Biochemist: The target is a DUF424 domain-containing protein from Caldisphaera: MSYYINIINLETGEIMISMADKEIIGKKFEQRDGIVIDVDQNFYGSKLVDDEEALIYLKSADILILTGSKIVDMAIKEGIVNPDSVLEINGVKHVQVYKFAF

The starting minibinder is: MKIKEVLEKLEEVKEALEEAGAKNYAEIAEKAYELVKKSKKGRKFAKEILEIRLNFLEKNLRGKLFEKVKKILEEVLKILD

Predicted structure:
């Protein structure tokens, strides 16, 4: 399976990674209250990675922004994402993970 | 005193998003709040996150909800600058 990926290195040293399932890139999923899952290619990137590479990135990022049932379900299976934190619109999942302590 | 103003504004964004049913997106404001409160380095980190996430929210929120959130977050970014 393939996923779009964008890697952003923050000046403060953290790595923010966004990933989206290939099949949903460029699509929008809206619910009634003005809340959208917009799978914007500029945000999720133009580079494709496979399941093995995606898993490495899921484990290495400080901040994850994930859209699509395939990438979100992978992150849940690996214990990186709490299912209770997932936004779902029309069967499309979105979640964010902040891996730093406060 | 300006940091207290930032914290109040971030709580306002969180509450607005939660009331609209966007609890997932409210986490952006929650994490920024915690970072700003923690340290000077945390404030810089929060600023970078908020700049990126404001562009995200522009595409993922609609109408009056987005306009309210945008106004508040732009004020926060101006203070953190």
């Amino acid at each position: 399976m393939s996923y779009y990926i964008n890697i952003i290195n923050l000046e403060t040293g953290e790595i923010m990674i966004s990933m989206a399932d290939k099949e949903i890139i460029g699509k929008k999923f809206e619910q009634r209250d003005g809340i959208v899952i917009d799978v914007d290619q500029n945000f999720y990137g133009s580079k494709l990675v496979d399941d093995e590479e995606a898993l490495i990135y899921l484990k290495s990022a400080d901040i994850l922004i994930l859209t699509g049932s395939k990438i979100v379900d992978m992150a849940i299976k690996e214990g990186i994402v709490n299912p209770d934190s997932v936004l779902e619109i029309n069967g499309v999942k979105h979640v964010q993970v902040y891996k730093f302590a406060f | 005193m300006k940091i207290k103003e930032v914290l109040e504004k971030l709580e306002e964004v969180k509450e607005a998003l939660e009331e609209a049913g966007a609890k997932n997106y409210a986490e952006i404001a929650e994490k920024a709040y915690e970072l700003v409160k923690k340290s000077k380095k945390g404030r810089k980190f929060a600023k970078e996150i908020l700049e990126i996430r404001l562009n995200f929210l522009e595409k993922n929120l609609r109408g009056k909800l987005f306009e309210k959130v945008k106004k508040i977050l732009e004020e926060v970014l101006k203070i953190l600058d």

Structural biologist: Every structure and effect on binding here is computed rather than measured.

Biochemist: What verdict would you give the binder swaps K38V+E48F?

Structural biologist: Strongly unfavourable; predicted binding drops, and no reliable complex emerges. In the starting design, Lys38 on helix 2 rests against target Phe102. Glu48 on helix 3 lies along target Leu10 and Glu11, hydrogen bonding to the backbone of Glu11 and Thr12 and to the Thr12 side chain. Phenylalanine cannot make those bonds, though either swap could be responsible.

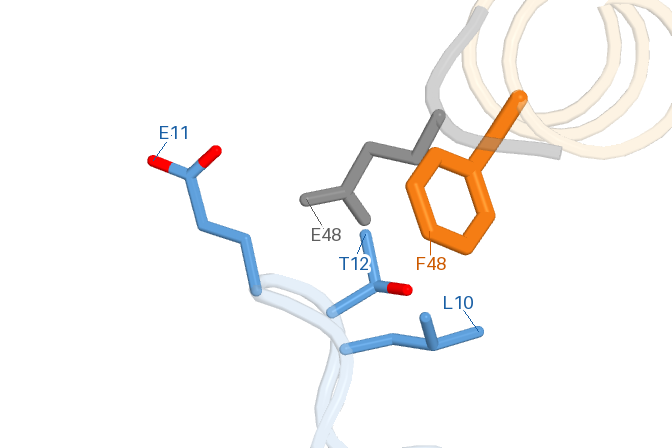
E48F beside target Leu10, Glu11 and Thr12, with the old side chain gray, the new one orange and target residues blue. The close-ups each come from a single predicted structure, whose polar contacts are dashed; the description keeps to bonds found in a majority of the models.

Biochemist: What happens to affinity with K31I+E34S+F45W+N60A?

Structural biologist: Predicted affinity falls. On helix 2, Ile31 adds a contact with target Phe100, and Ser34 still touches target Phe102, although binder Lys38 no longer does. On helix 3, Trp45 loses the contact Phe45 has with target Ile63, and Ala60 gives up asparagine's hydrogen bond to the target Asp38 backbone. These losses may outweigh the added packing.

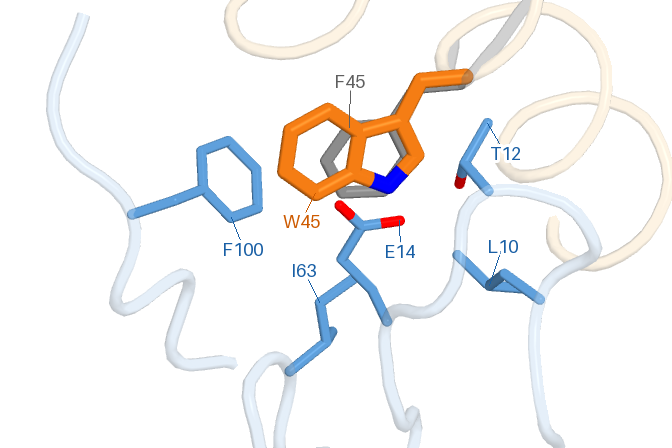
F45W with target Leu10, Thr12, Glu14, Ile63 and Phe100.

Biochemist: Would G21I+A22L+E34L+E48Y outcompete the starting design?

Structural biologist: No, it is predicted to lose badly, with no trustworthy placement on the target. The swaps enlarge the loop where binder Ala22 meets target Ile35, make position 34 hydrophobic beside target Phe102, and again replace Glu48 with a ring. Crowding or lost hydrogen bonds could explain it. The starting design stays the parent, the best so far.

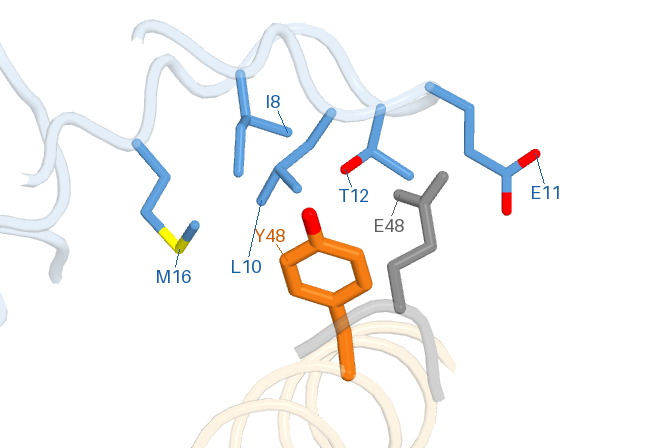
E48Y with target Ile8, Leu10, Glu11, Thr12 and Met16.

Biochemist: How would you judge N24A+K31A?

Structural biologist: Favourable; predicted binding goes up, and this becomes the parent. Both sit on helix 2. Asn24 hydrogen bonds to target Ser85 and Gln96, whereas Ala24 only grazes that surface. Ala31 keeps lysine's contact with target Tyr98 and trades Phe102 for Phe100. Losing hydrogen bonds hardly explains a gain, but small side chains that favour a helix may let it settle more comfortably.

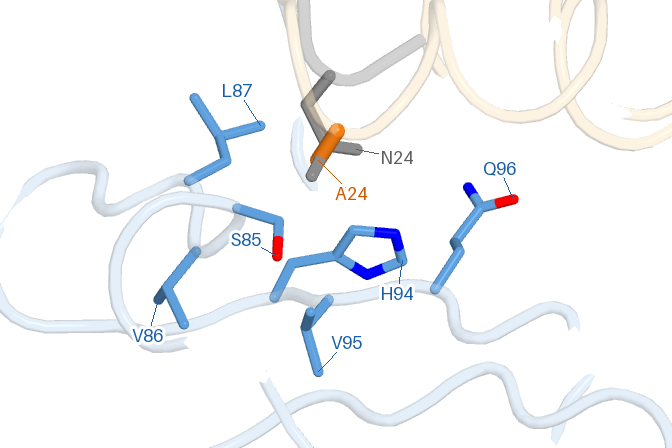
N24A with target Ser85, Val86, Leu87, His94, Val95 and Gln96.

Biochemist: What does A24K+E48P+R53W+R62M do to affinity?

Structural biologist: Predicted affinity falls steeply, leaving no dependable pose. In the parent, Arg53 on helix 3 lies against target Met16 and Ile65 and hydrogen bonds to Gln96, while Arg62 in the following loop meets target Gly34 and Val36. Lys24 and Trp53 add bulk at the interface, and Pro48 removes the carboxylate and may distort its helix. Any could contribute.

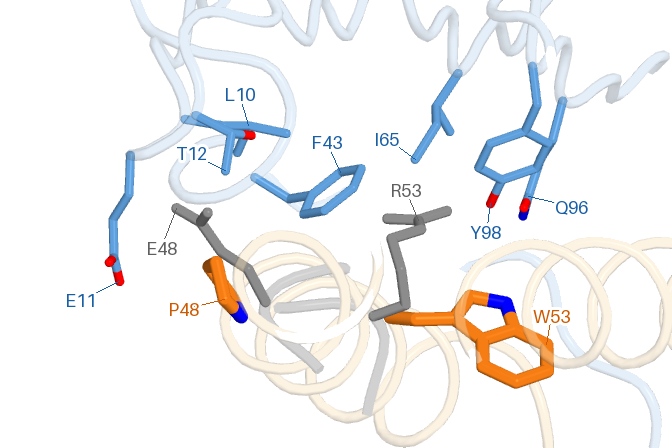
E48P and R53W with target Leu10, Glu11, Thr12, Phe43, Ile65, Gln96 and Tyr98.

Biochemist: Would G21I+Y25T+A31L+E48K beat the parent?

Structural biologist: No, it is expected to lose heavily, and its position is unresolved. The parent's Tyr25, on helix 2, packs against target Leu87 and His94 and hydrogen bonds to the Val36 backbone; threonine probably cannot span that distance. Lys48 might seem a good partner for target Glu11, but it cannot accept hydrogen bonds as glutamate does. With positions 21 and 31 also enlarged, the cause stays open.

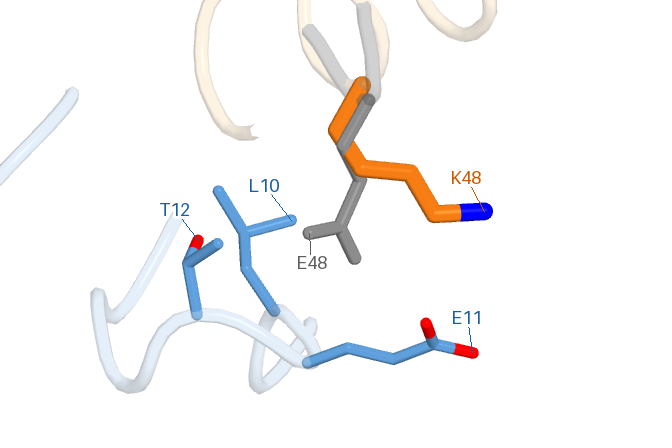
E48K, laid onto the earlier design's pose, with target Leu10, Glu11 and Thr12.

Biochemist: What is your verdict on E27M?

Structural biologist: Favourable; computed binding improves, so Met27 is carried forward. Glutamate at this helix 2 position already lies against target Tyr98. Methionine keeps that contact and reaches target Phe102, although binder Glu34 and Lys38 lose their hold on the target's tail. A flexible, uncharged side chain probably suits this aromatic surface better than an acid.

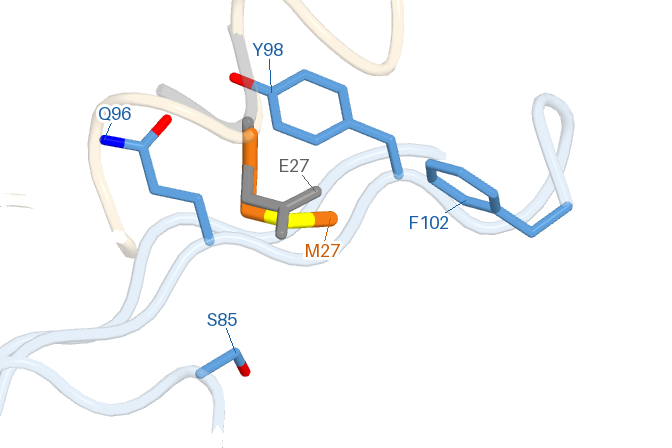
E27M with target Ser85, Gln96, Tyr98 and Phe102.

Biochemist: What happens to affinity when A31E+E34I is introduced?

Structural biologist: Predicted affinity falls sharply. Glu31 still touches target Tyr98 and Ile34 gains target Phe102, but Met27 loses that same ring. On helix 3, Glu48 loses its hydrogen bond to the target Thr12 side chain, and Ile52 comes away from target Met16. A larger, charged residue against Tyr98 may shift the whole binder, though Ile34 could share the blame.

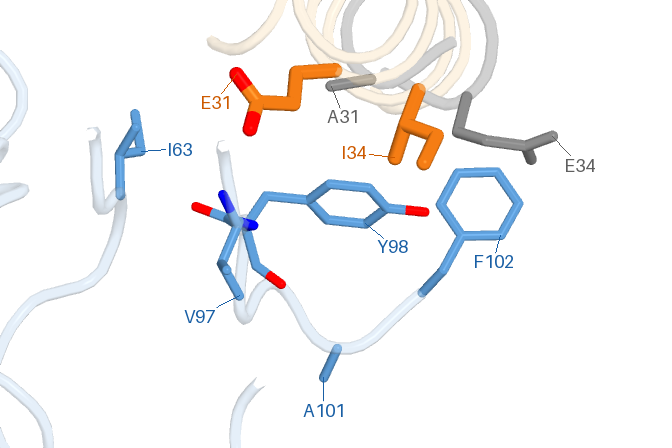
A31E and E34I with target Ile63, Val97, Tyr98, Ala101 and Phe102.

Biochemist: Would I28Y+F45K+E48H+R53L outcompete the parent?

Structural biologist: No, it is predicted to fall far behind, without a credible complex. Tyr28 adds bulk where isoleucine meets target Gln96, and Lys45 brings charge where phenylalanine packs against target Leu10 and Phe100. Leu53 cannot keep arginine's hydrogen bonds to target Gln96 and Tyr98. Position 48 also loses its acid, a recurring feature of the collapsed designs, though never the only change.

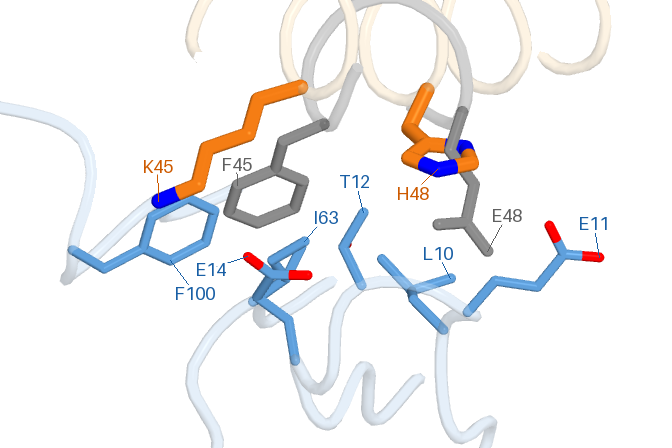
F45K and E48H with target Leu10, Glu11, Thr12, Glu14, Ile63 and Phe100.

Biochemist: How would you rate K78E?

Structural biologist: Neutral; predicted binding is flat, and the parent stays. Position 78 is on helix 4, where neither lysine nor glutamate makes lasting contact with the target, which presumably explains why reversing the charge matters so little.

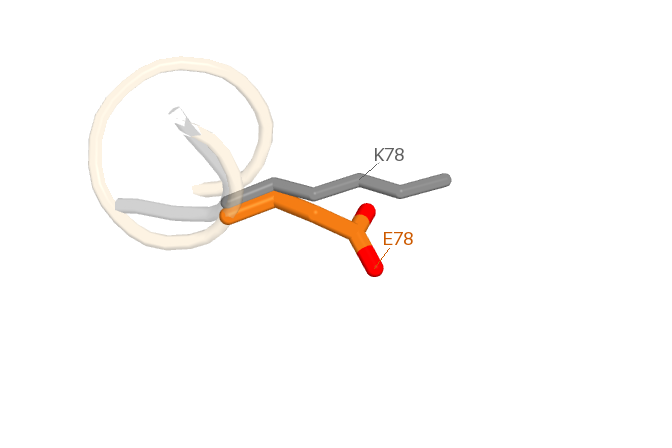
K78E, with no target residue close enough to be drawn.

Biochemist: How does affinity respond to A24M?

Structural biologist: Predicted affinity drops a long way. Where alanine only brushes the target, methionine packs against target Ile37 and His94, and its backbone hydrogen bonds to Gln96. Its binder neighbours pay, however: Tyr25 loses target His94, and Ile28 loses target Gln96. This lone swap suggests that position 24 needs to stay small, consistent with the earlier asparagine and lysine designs.

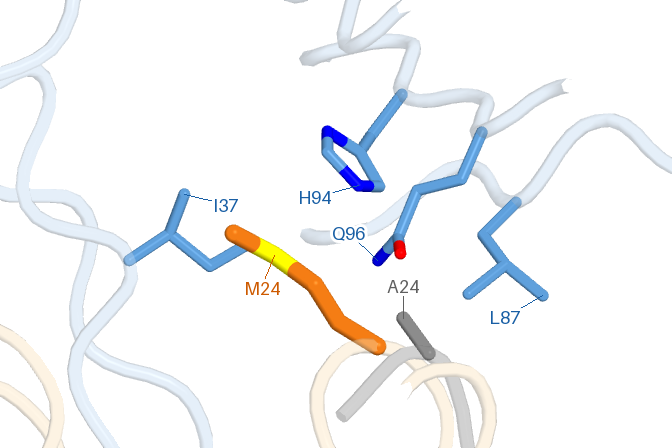
A24M, with the old binder laid onto the new pose, beside target Ile37, Leu87, His94 and Gln96.

Biochemist: Would Y25F+N60L win against the parent?

Structural biologist: No, it is expected to lose by a wide margin, with no convincing pose. Phe25 lacks the hydroxyl that bonds to the target Val36 backbone, and Leu60 lacks the amide that bonds to the target Asp38 backbone. Together these probably anchor the binder along that strand, but their separate worth is unknown.

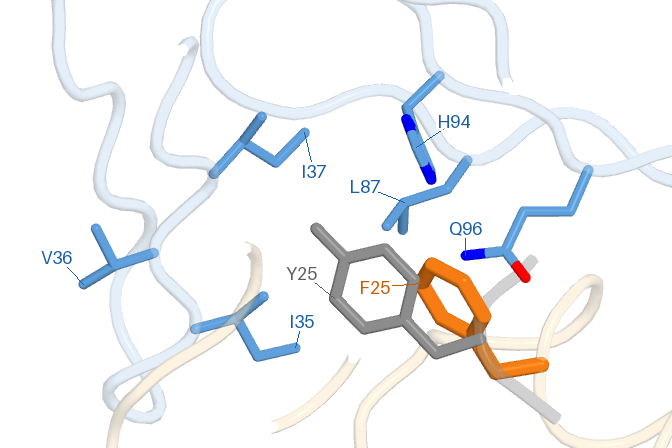
Y25F with target Ile35, Val36, Ile37, Leu87, His94 and Gln96.

Biochemist: What verdict would you give V6I+K41R+F45L+R53S?

Structural biologist: Strongly favourable; predicted binding goes up, making this the new parent. Lys41 on helix 3 has no steady partner, but arginine forms a salt bridge with target Glu14 and a hydrogen bond to the Thr12 backbone. Leu45 keeps target Glu14 and Phe100, exchanging Leu10 for Thr12. Ser53 surrenders arginine's contacts and merely grazes target Tyr98, while binder Ile49 now packs against that ring and Asn60 against target Asp38. Position 6, on helix 1, stays clear of the target. The new charge pair and reduced bulk may both help helix 3 sit well, but no swap can be credited alone.

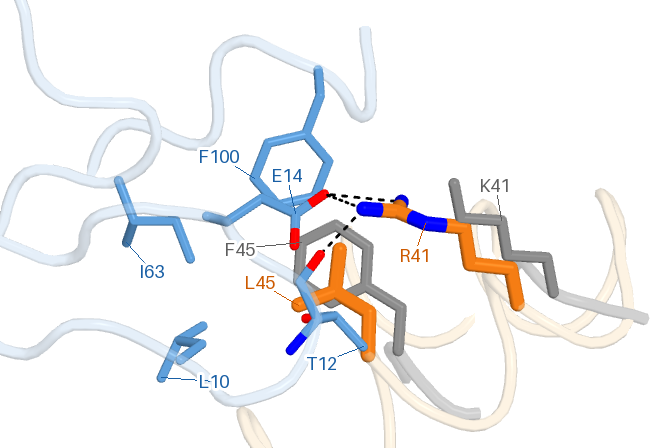
F45L and K41R with target Leu10, Thr12, Glu14, Ile63 and Phe100.

Biochemist: What happens to affinity with M27Y+E34K?

Structural biologist: Predicted affinity holds steady, so the parent is kept. Tyr27 preserves methionine's packing against target Tyr98 and adds Ser85. Lys34 touches target Ala101, where glutamate only skims Phe102. Covering Tyr98 with an uncharged side chain may be what counts, since the extra contacts bring no clear gain.

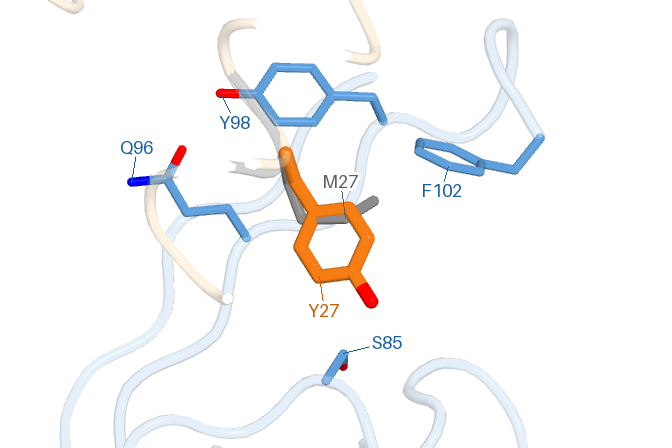
M27Y with target Ser85, Gln96, Tyr98 and Phe102.

Biochemist: Would K4E+I28P+K38G+N55K outcompete the parent?

Structural biologist: Plausibly not; they look evenly matched in the prediction, and the parent stands. Positions 4, 38 and 55 make no persistent target contact before or after. Pro28 keeps isoleucine's contact with target Gln96 and adds Tyr98. Proline and glycine usually weaken helices, so the contacts alone do not explain this tolerance.

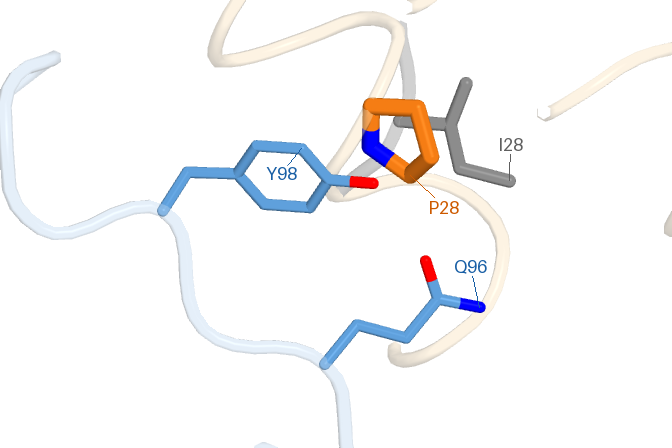
I28P with target Gln96 and Tyr98.

Biochemist: What is your verdict on E48D?

Structural biologist: Neutral; predicted binding is flat, and Glu48 stays. The shorter aspartate loses packing against target Leu10 and Glu11 and the hydrogen bonds to Thr12, but still bonds to the Glu11 backbone. Binder Arg41 takes over from Leu45 in packing against Thr12. A carboxylate that accepts a backbone hydrogen bond may be enough, despite the like charge on target Glu11.

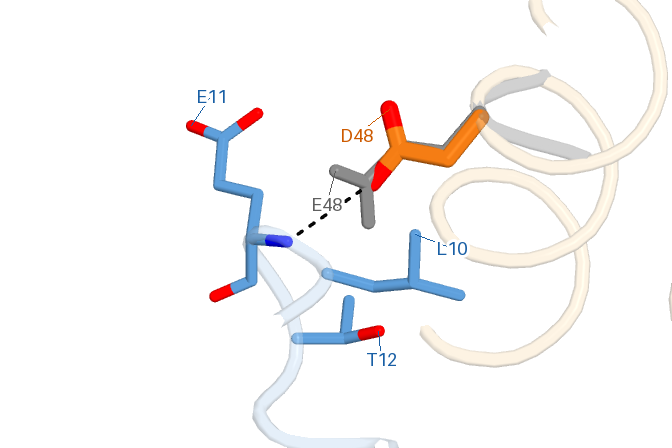
E48D with target Leu10, Glu11 and Thr12.

Biochemist: Which design is best overall?

Structural biologist: The one carrying V6I+N24A+E27M+K31A+K41R+F45L+R53S, with a confidently modelled interface and predicted binding far above the start: MKIKEILEKLEEVKEALEEAGAKAYAMIAEAAYELVKKSKRGRKLAKEILEISLNFLEKNLRGKLFEKVKKILEEVLKILD

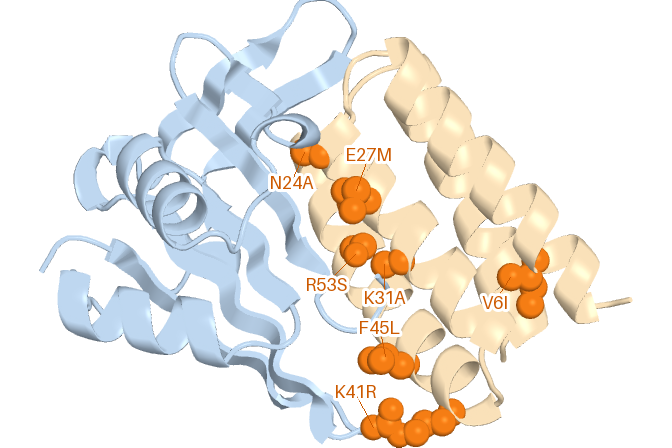
The final complex, with the target pale blue, the binder pale orange and side chains that differ from the start as orange spheres.

Biochemist: What does this target want from a binder?

Structural biologist: On binder helix 2, the predictions favour alanine at 24 and 31, an uncharged side chain such as methionine at 27 against target Tyr98, and Tyr25 reaching the target Val36 backbone. On helix 3, they favour an acid at 48 for the target's Glu11 loop and Asn60 for its Asp38 backbone, along with the combination of Arg41 near target Glu14, leucine at 45 and serine at 53. Binder Leu35, Ile49, Ile52 and Phe56 supply hydrophobic packing, and Lys59 and Arg62 meet target acids, though of these only Arg62 is ever swapped.

The predictions argue most directly against bulk at 24. From combined swaps, they also caution against enlarging 31, removing the acid at 48, or stripping the polar groups from 25 and 60. Extra contacts are a poor guide when they cost neighbouring residues their own.